# Mutating an antibody Fv against a bacterial RidA family protein

Target, a bacterial RidA family protein: MTEQLIGSEPFYSTTRRAGDTLYLSGFGPVDGDLNVVGVDIIEQTRFTMAAMCRALEADGGKPGQLVRVNVFLLNMEDRDGFNEAYMEFFEGPPMPTRRLIGAGDLYKGILVEIDGVAWLGE

Starting Fv, with VH and VL each numbered sequentially: VH: EVQLVESGGGLVRPGRSLRLSCTVSGFIFSYKAMSWVRQAPGKGLEWISFISVEQAGGTKEYAASVKGRFTISRDDSKNIAYLQMNSLKTEDTAVYYCTRFGLGWIPGGPTSGLDVWGQGTTVTVSS VL: DIQMTQSPSSLSASVGDRVTITCRTSQDIYDFLAWYQQKPGKAPKLLIFDASRLQTGVPSRFSGSGSGTVFTLTISSLQPEDFAAYYCQQYLSAHLTFGQGTRLEIK

Here is the predicted structure of the unmutated complex.
Amino acid sequence: MTEQLIGSEPFYSTTRRAGDTLYLSGFGPVDGDLNVVGVDIIEQTRFTMAAMCRALEADGGKPGQLVRVNVFLLNMEDRDGFNEAYMEFFEGPPMPTRRLIGAGDLYKGILVEIDGVAWLGE
Amino acid sequence: EVQLVESGGGLVRPGRSLRLSCTVSGFIFSYKAMSWVRQAPGKGLEWISFISVEQAGGTKEYAASVKGRFTISRDDSKNIAYLQMNSLKTEDTAVYYCTRFGLGWIPGGPTSGLDVWGQGTTVTVSS
Amino acid sequence: DIQMTQSPSSLSASVGDRVTITCRTSQDIYDFLAWYQQKPGKAPKLLIFDASRLQTGVPSRFSGSGSGTVFTLTISSLQPEDFAAYYCQQYLSAHLTFGQGTRLEIK
């Protein structure tokens, strides 16, 4: 059974499973009350990646099963800081494929938003 | 097996310098951030320094108590992290631990925080 | 830096007792909190991460709870080997600050 909705979001699913592939929505550094979490790119990335990894784990996946991530940064000068915190969630290769681009605007002025795809098969 | 081994501690007089080393094995060192934590005799744990991975710019952070006097560094080709301690003070007397920092999932299962610690090396700063 | 305050600073208890140690933070750290045990002369050992998740190899009598700014470590039935110092630590920020510690002593 694939979960359609986690939490209270009516417009999209946090995760959606299709066979062995798990699609993850965009995660950002916002809490359950939609307050921005973290004062800099390091804190915001740690919160965002932790939330994405927990959603993956809740659907039976592991972070090492991420095969793709898309990263949106508000300010491209934050790329190195983002990479620093992002790397903290991985043991090493293989890494997911990745697109990282600058966004013109992000919800509530957050510095980072990330989505991804995981392969849950073997 | 994951191991961290500190070395370089000893007795020094105030105002002098000392360099600590942390030799790592059992994981891909270049992918992990490292931290130093110290503990003065009879006192609690104090985080003092952090270094990120070089691919992300090698960002270094310091506690206010050591900033400007201590320098963290790493040599990924040798699997060694360093703590250069200059202008030592008697209040720097402590056991110094190197630690590995990680978040989320690793091959051994989920973990977060300072999951691996060395056994520590003692620095005594005394007149 | 995020300030971490543990209570009590020391605690006397007997084998078999249930004990609770509290950690309060100066700002919301969500569940980015770890608990460490340290025995005399030894390096600290990770017990609990993400506020409530038990590290591999840690006995089930240890549990963690809380989120936000108030966290607890509970030992449901003390064993002789549990008399040690306990530290909380946050890892939301780049500065990985610790609580001041709690010494758990035999009564």
């Amino acid at each position: 059974m694939t979960e359609q909705l986690i939490g209270s979001e009516p417009f999209y699913s946090t995760t959606r499973r299709a066979g062995d592939t798990l699609y993850l929505s965009g995660f950002g550094p916002v809490d359950g009350d939609l307050n921005v979490v973290g004062v800099d790119i390091i804190e915001q990335t740690r919160f965002t990646m932790a939330a994405m990894c927990r959603a993956l784990e809740a659907d039976g996946g592991k972070p090492g099963q991420l095969v793709r991530v898309n990263v949106f940064l508000l300010n491209m000068e934050d790329r190195d800081g983002f990479n620093e915190a992002y790397m903290e969630f991985f043991e090493g290769p293989p890494m997911p494929t990745r697109r990282l681009i600058g966004a013109g605007d992000l919800y509530k002025g957050i510095l980072v938003e990330i989505d991804g795809v995981a392969w849950l098969g073997e | 097996e994951v191991q961290l081994v500190e070395s370089g501690g000893g007795l020094v007089r105030p105002g002098r310098s000392l360099r600590l080393s942390c030799t790592v094995s059992g994981f891909i060192f270049s992918y992990k951030a490292m931290s130093w934590v110290r503990q003065a005799p009879g006192k609690g744990l104090e985080w003092i320094s952090f270094i990120s991975v070089e691919q992300a710019g090698g960002t270094k952070e310091y506690a206010a108590s050591v900033k400007g006097r201590f320098t963290i560094s790493r040599d990924d080709s040798k699997n060694i992290a360093y703590l250069q301690m200059n202008s030592l003070k008697t209040e720097d007397t402590a056991v110094y631990y190197c630690t590995r920092f990680g978040l989320g999932w690793i091959p051994g299962g989920p973990t977060s925080g300072l999951d691996v610690w060395g056994q520590g090396t003692t620095v005594t700063v005394s007149s | 830096d995020i300030q971490m305050t543990q209570s009590p600073s020391s605690l006397s208890a007997s084998v078999g007792d249930r004990v609770t140690i509290t950690c309060r933070t100066s700002q919301d750290i969500y569940d980015f909190l770890a608990w460490y045990q340290q025995k005399p002369g030894k390096a600290p050992k990770l017990l609990i991460f993400d506020a409530s998740r038990l590290q591999t190899g840690v006995p089930s009598r240890f549990s963690g709870s809380g989120s936000g700014t108030v966290f607890t470590l509970t030992i449901s039935s003390l064993q002789p080997e549990d008399f040690a110092a306990y530290y909380c630590q946050q890892y939301l920020s780049a500065h990985l600050t610790f609580g001041q510690g709690t010494r758990l002593e035999i009564k």

All structures and outcomes below were predicted computationally, and none was tested experimentally.

Candidate 1. The starting Fv, the first template, was mutated Y to R at VH position 31 (CDR-H1) and S to G at VH position 52 (CDR-H2). It was predicted to bind far worse. VH Y31 had rested against target M87, E91, G92, P93 and M95, and VH S52 had hydrogen-bonded to target E84. Losing either the ring or the hydroxyl could have mattered, but the model could not place this variant reliably. Both mutations were dropped.

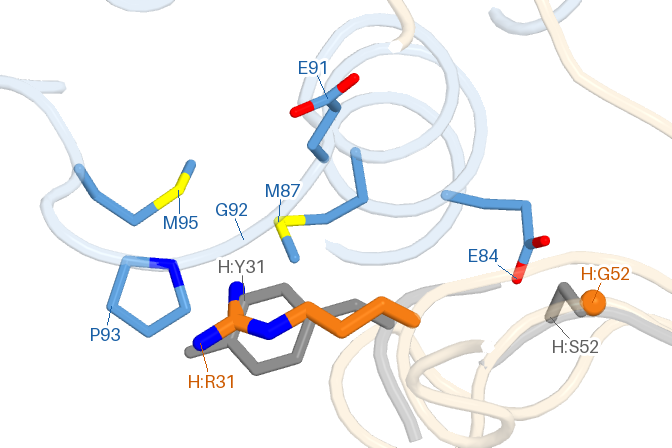
VH Y31R and S52G near target E84, M87, P93 and M95, with old side chains gray, new ones orange and target residues blue. The close-ups each come from a single predicted structure, whose polar contacts are dashed; the text counts only contacts that most of the models share.

Candidate 2. Changing I to S at VH position 106 (CDR-H3) was computed to be favorable. Both side chains only grazed target E91, and neighboring VH P107 lost its contact with that residue. A small polar group may suit this acidic edge better than a hydrocarbon, though the contacts did not explain the gain. This became the template.

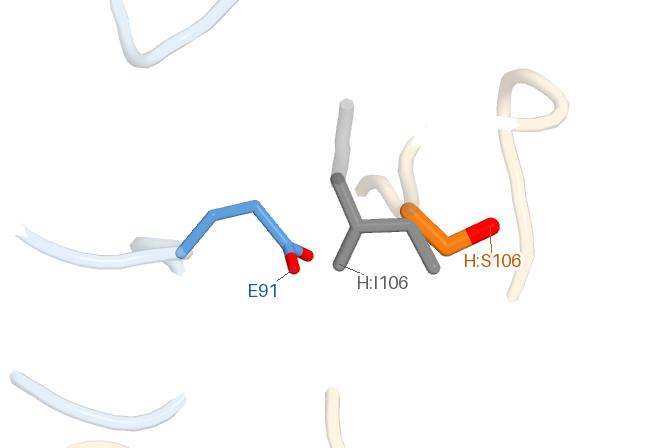
VH I106S beside target E91.

Candidate 3. With W to Y at VH position 105 (CDR-H3), the modelled interaction got weaker. Tyrosine kept the tryptophan's contacts with target E57, K62 and P63 and even added a hydrogen bond to E57. The broader indole probably covered this surface better, outweighing the new bond. Tryptophan stayed.

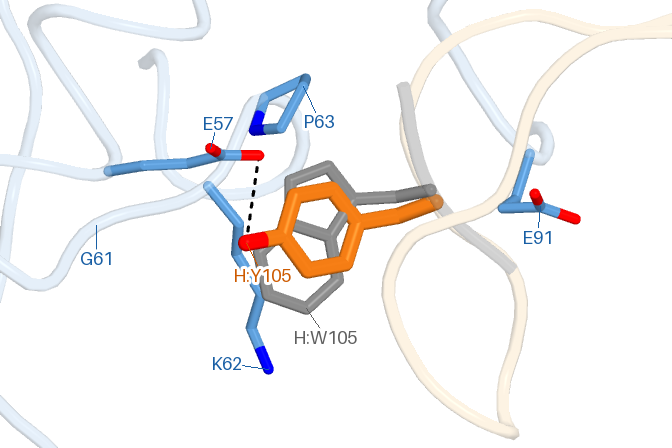
VH W105Y with target E57, K62 and P63.

Candidate 4. This combined Y to F at VH position 31 with A to R at VL position 94 (CDR-L3), and it was expected to be a stronger binder. VH F31 kept the tyrosine's contacts and also reached target F90. Where alanine had only brushed target R46, VL R94 lay against target I42 and E84 and formed a salt bridge with E84. A long, positive side chain plausibly suited this acidic region, though the mutations were not separated here. Both entered the template.

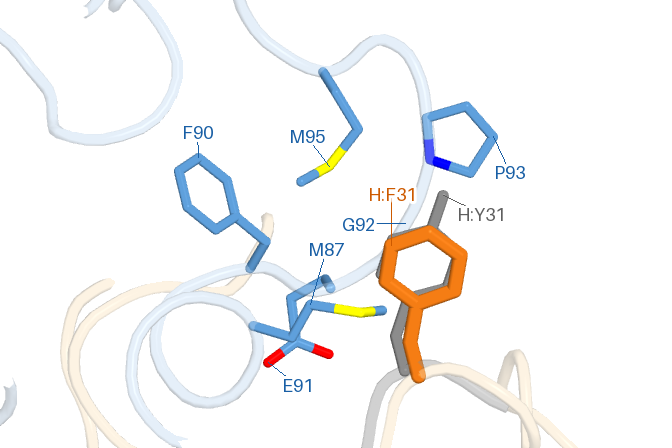
VH Y31F against target M87, F90, E91, G92, P93 and M95.

Candidate 5. Replacing P with S at VH position 110 (CDR-H3) was predicted to be harmless, with no real gain. Proline had sat at the fringe of target E57. Serine hydrogen-bonded to target E91 through backbone and side chain, and VH S106 also bonded to E91. Such bonds may merely replace those made with water. The template was unchanged.

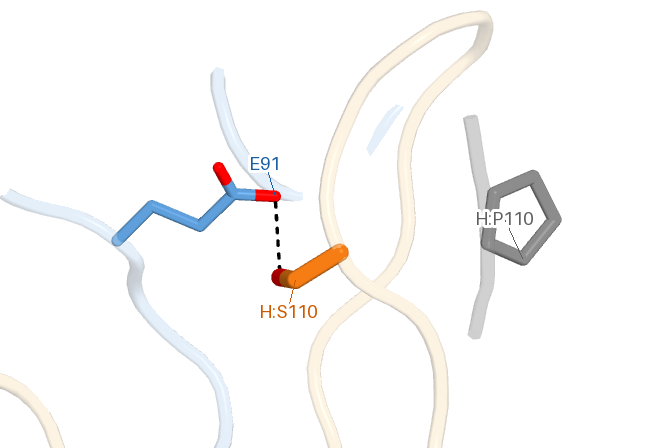
VH P110S near target E91, with the old binder laid onto the new pose.

Candidate 6. Three mutations came together: G to I at VH position 102 and G to D at VH position 108 (both CDR-H3), and L to F at VL position 96 (CDR-L3). The modelled interaction got stronger. VH I102, like glycine, only skimmed target E88, VH 108 stayed clear of the target, and VL F96 gained a marginal contact with target R46.

Elsewhere, VH K32 gained a hydrogen bond to the target F90 backbone while VH F31 lost touch with F90. VH T59 settled against target E84, and VL R94 moved its salt bridge from E84 to target D40. Replacing glycines may have stiffened the loop, but no single mutation could be credited. All three joined the template.

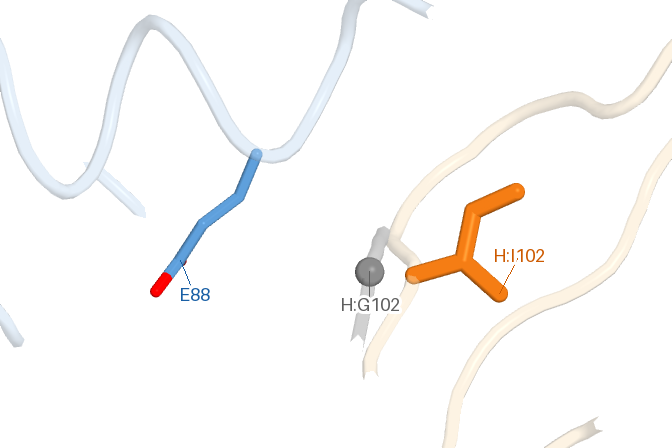
VH G102I beside target E88.

Candidate 7. Reverting F to Y at VH position 31 was computed to be neutral. Both rings met target M87, E91, G92, P93 and M95, so the hydroxyl seemed dispensable. This hinted that VL R94 had driven the gain in candidate 4, although the template had changed since then. Phenylalanine was retained.

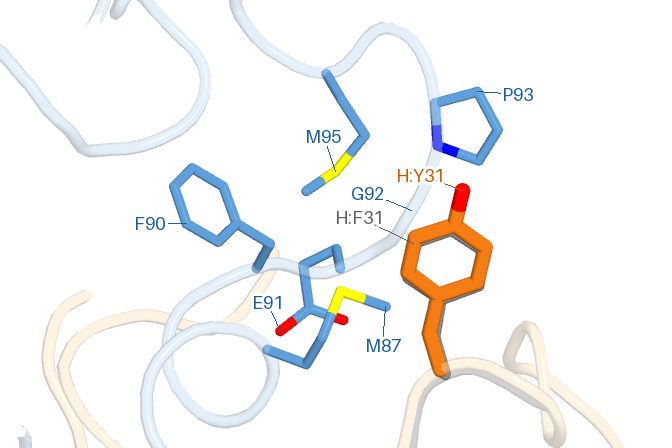
VH F31Y against target M87, E91, P93 and M95.

Candidate 8. Mutating R to I at VL position 94 was predicted to be harmful. The salt bridge to target D40 and the contact with target I42 disappeared, and isoleucine made only glancing contact with target R46 and E84. Like the original alanine, it probably lacked the reach and charge for this site. Arginine stayed.

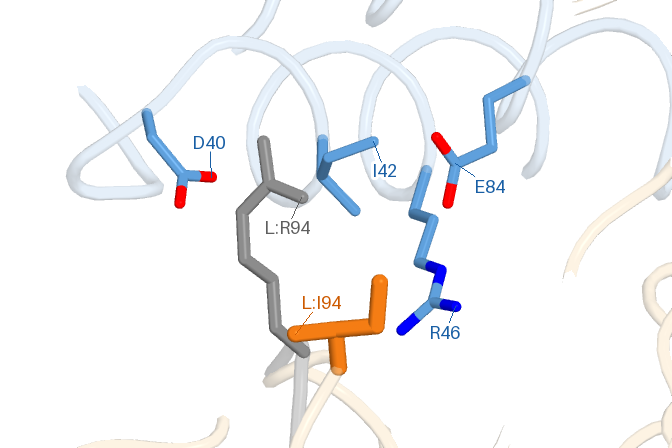
VL R94I among target D40, I42, R46 and E84.

Candidate 9. The mutations were L to T at VH position 103 (CDR-H3), Y to R at VL position 30 (CDR-L1) and D to K at VL position 50 (CDR-L2). The result was expected to be a much weaker binder, and no dependable binding geometry emerged. In the template, VH L103 nestled against target R46, E88 and F89, VL Y30 covered target V37 and F47, and VL D50 formed a salt bridge with target R54. Lost nonpolar contact or a lysine facing R54 could each have been responsible. None was kept.

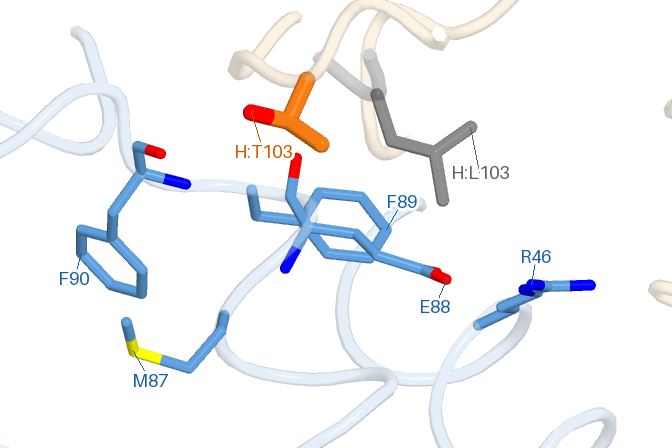
VH L103T near target R46, E88 and F89, with the variant laid onto the earlier design's pose.

Candidate 10. Combining F to R at VH position 31, F to I at VH position 50 (CDR-H2) and L to F at VL position 92 (CDR-L3) was computed to be strongly unfavorable. Of the patch the ring had covered, VH R31 touched only target G92. VH I50 lost the light contacts with target R46, E84 and E88. VL F92 kept target E43 and reached V37 and G38, but lost its backbone hydrogen bond to R46. The uncovered patch was a likely contributor, though not an isolated one. The template stood.

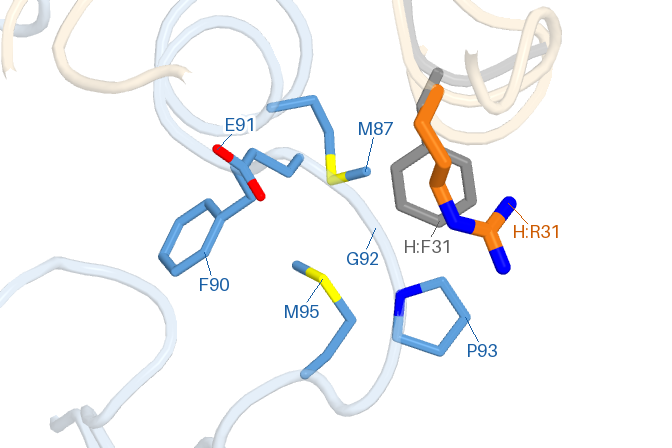
VH F31R near target M87, G92, P93 and M95.

Candidate 11. After L to I at VL position 92, the modelled interaction was about as strong as before. Isoleucine preserved both the contact with target E43 and the backbone hydrogen bond to target R46, suggesting that a similarly sized aliphatic residue sufficed. Leucine remained in the template.

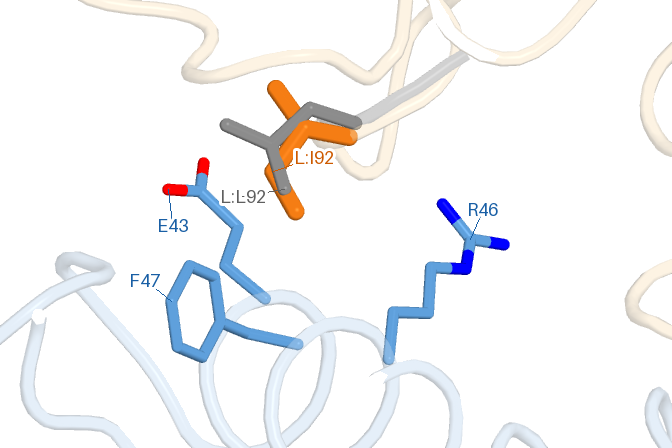
VL L92I with target E43, R46 and F47.

Candidate 12. This paired F to Q at VH position 31 with D to E at VL position 50. It was predicted to bind much worse. VH Q31 touched target M87 and hydrogen-bonded to the G92 backbone, but gave up E91, P93 and M95. VL E50 kept its charge yet lost the salt bridge to target R54, perhaps because the longer chain misplaced the carboxylate. Either loss could have been costly, and both mutations were discarded.

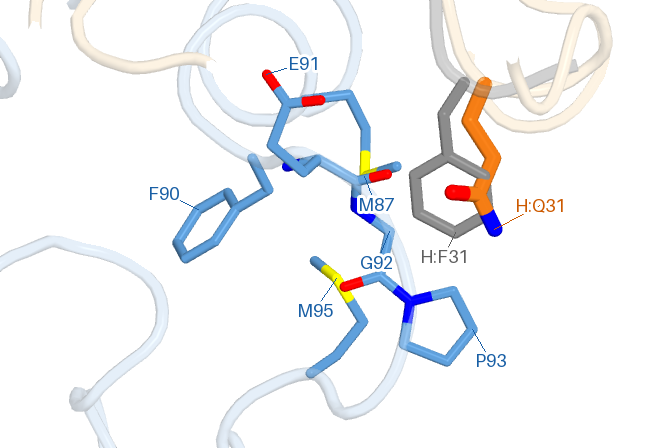
VH F31Q near target M87, G92, P93 and M95.

Candidate 13. Exchanging L for I at VH position 103 was computed to be unfavorable. Isoleucine still met target R46, E88 and F89, but the backbone-to-backbone hydrogen bond with E88 was gone, as was the salt bridge from VL R94 to target D40. Branching next to the backbone may have shifted the loop, and new contacts elsewhere did not make up for it. Leucine was kept.

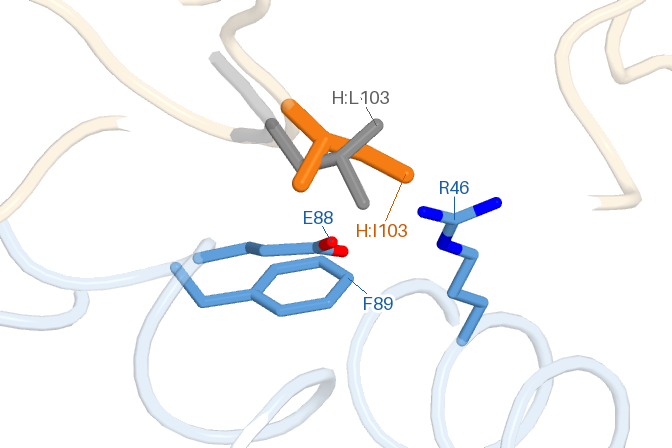
VH L103I against target R46, E88 and F89.

Candidate 14. Substituting Q for L at VL position 92 was predicted to be very harmful. Glutamine gained a hydrogen bond to target E43, but the backbone bonds from VL 92 and VL S93 to target R46 were lost. VL F32 also left R46, and VH L103 lost its backbone bond to target E88. Unlike isoleucine, the polar side chain seemed to unsettle the arrangement around R46. It was not adopted.

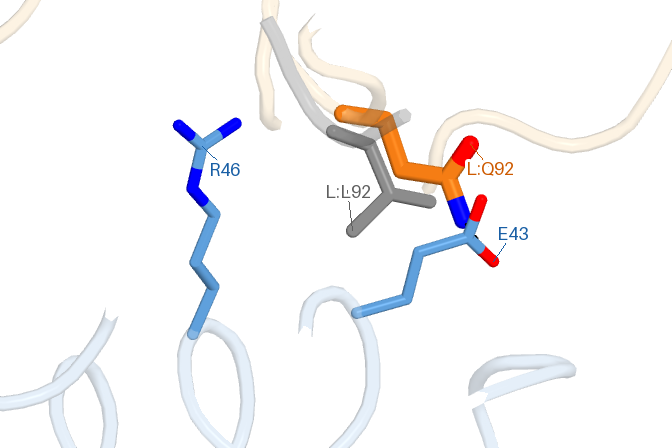
VL L92Q with target E43 and R46.

Candidate 15. With R to G at VL position 53 (CDR-L2), the modelled interaction got far weaker. Arginine had formed a salt bridge with target E57, while glycine made no lasting contact. The backbone bonds from VH L103 to target E88 and from VL L92 to target R46 also vanished, so the salt bridge may have helped seat the whole Fv. The template kept arginine.

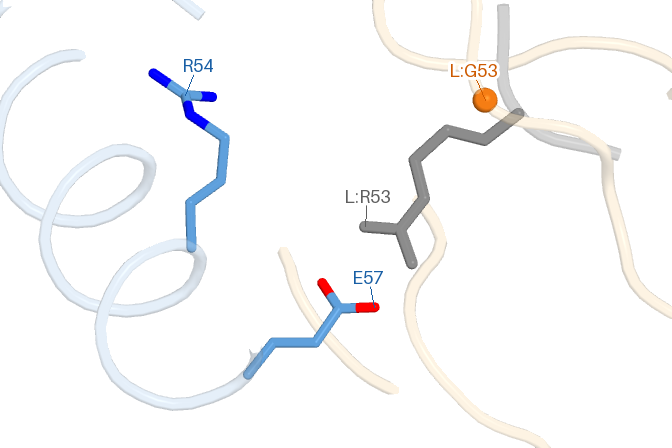
VL R53G near target R54 and E57.

Candidate 16. This carried P to Y at VH position 107 (CDR-H3), Y to K at VL position 91 (CDR-L3) and R to W at VL position 94. It was expected to be a far weaker binder. VH Y107 only grazed target E91, which proline had contacted closely, while VL K91 kept the backbone bond to target R46. VL W94 lay against target I42, R46 and E84 and hydrogen-bonded to E88, but the salt bridge to D40 was gone. That loss echoed candidate 8, though the other mutations may have shared the blame. All were dropped.

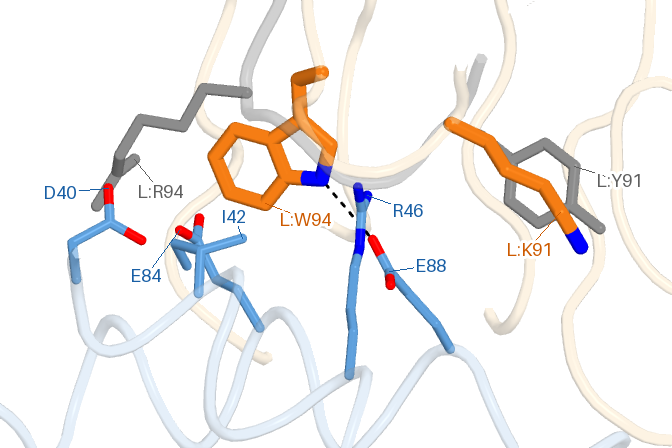
VL R94W and Y91K with target D40, I42, R46, E84 and E88.

The best design was candidate 6, predicted to bind far better than the start, with a confidently modelled interface. It carried VH Y31F, G102I, I106S and G108D, and VL A94R and L96F.

Final sequence: VH: EVQLVESGGGLVRPGRSLRLSCTVSGFIFSFKAMSWVRQAPGKGLEWISFISVEQAGGTKEYAASVKGRFTISRDDSKNIAYLQMNSLKTEDTAVYYCTRFILGWSPDGPTSGLDVWGQGTTVTVSS VL: DIQMTQSPSSLSASVGDRVTITCRTSQDIYDFLAWYQQKPGKAPKLLIFDASRLQTGVPSRFSGSGSGTVFTLTISSLQPEDFAAYYCQQYLSRHFTFGQGTRLEIK

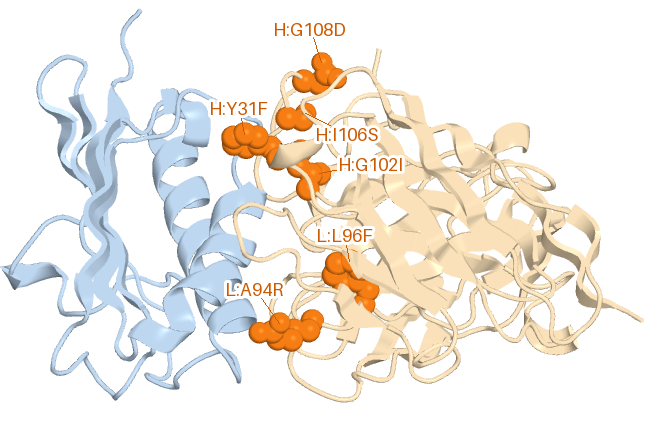
The final complex, with the target pale blue, the binder pale orange and the side chains that differ from the start as orange spheres.

Against this target, the predictions favored an aromatic ring, F or Y, at VH 31 over target M87, P93 and M95, and tryptophan at VH 105 against target K62 and P63. Around target R46 and E88, they favored leucine at VH 103 and leucine or isoleucine at VL 92, which preserved the backbone hydrogen bonds. They also favored matched charges: VL R53 for target E57, VL R94 for target D40 or E84 and, on less direct evidence, VL D50 for target R54. At the margin, serine was preferred to isoleucine at VH 106.

The predictions argued against removing those charges, branching next to the backbone at VH 103, and putting glutamine at VL 92. Arginine or glutamine at VH 31 also fared poorly, though only ever alongside other mutations. A new side-chain hydrogen bond was no guarantee of predicted gain, especially when it came at the cost of nonpolar cover or backbone bonds.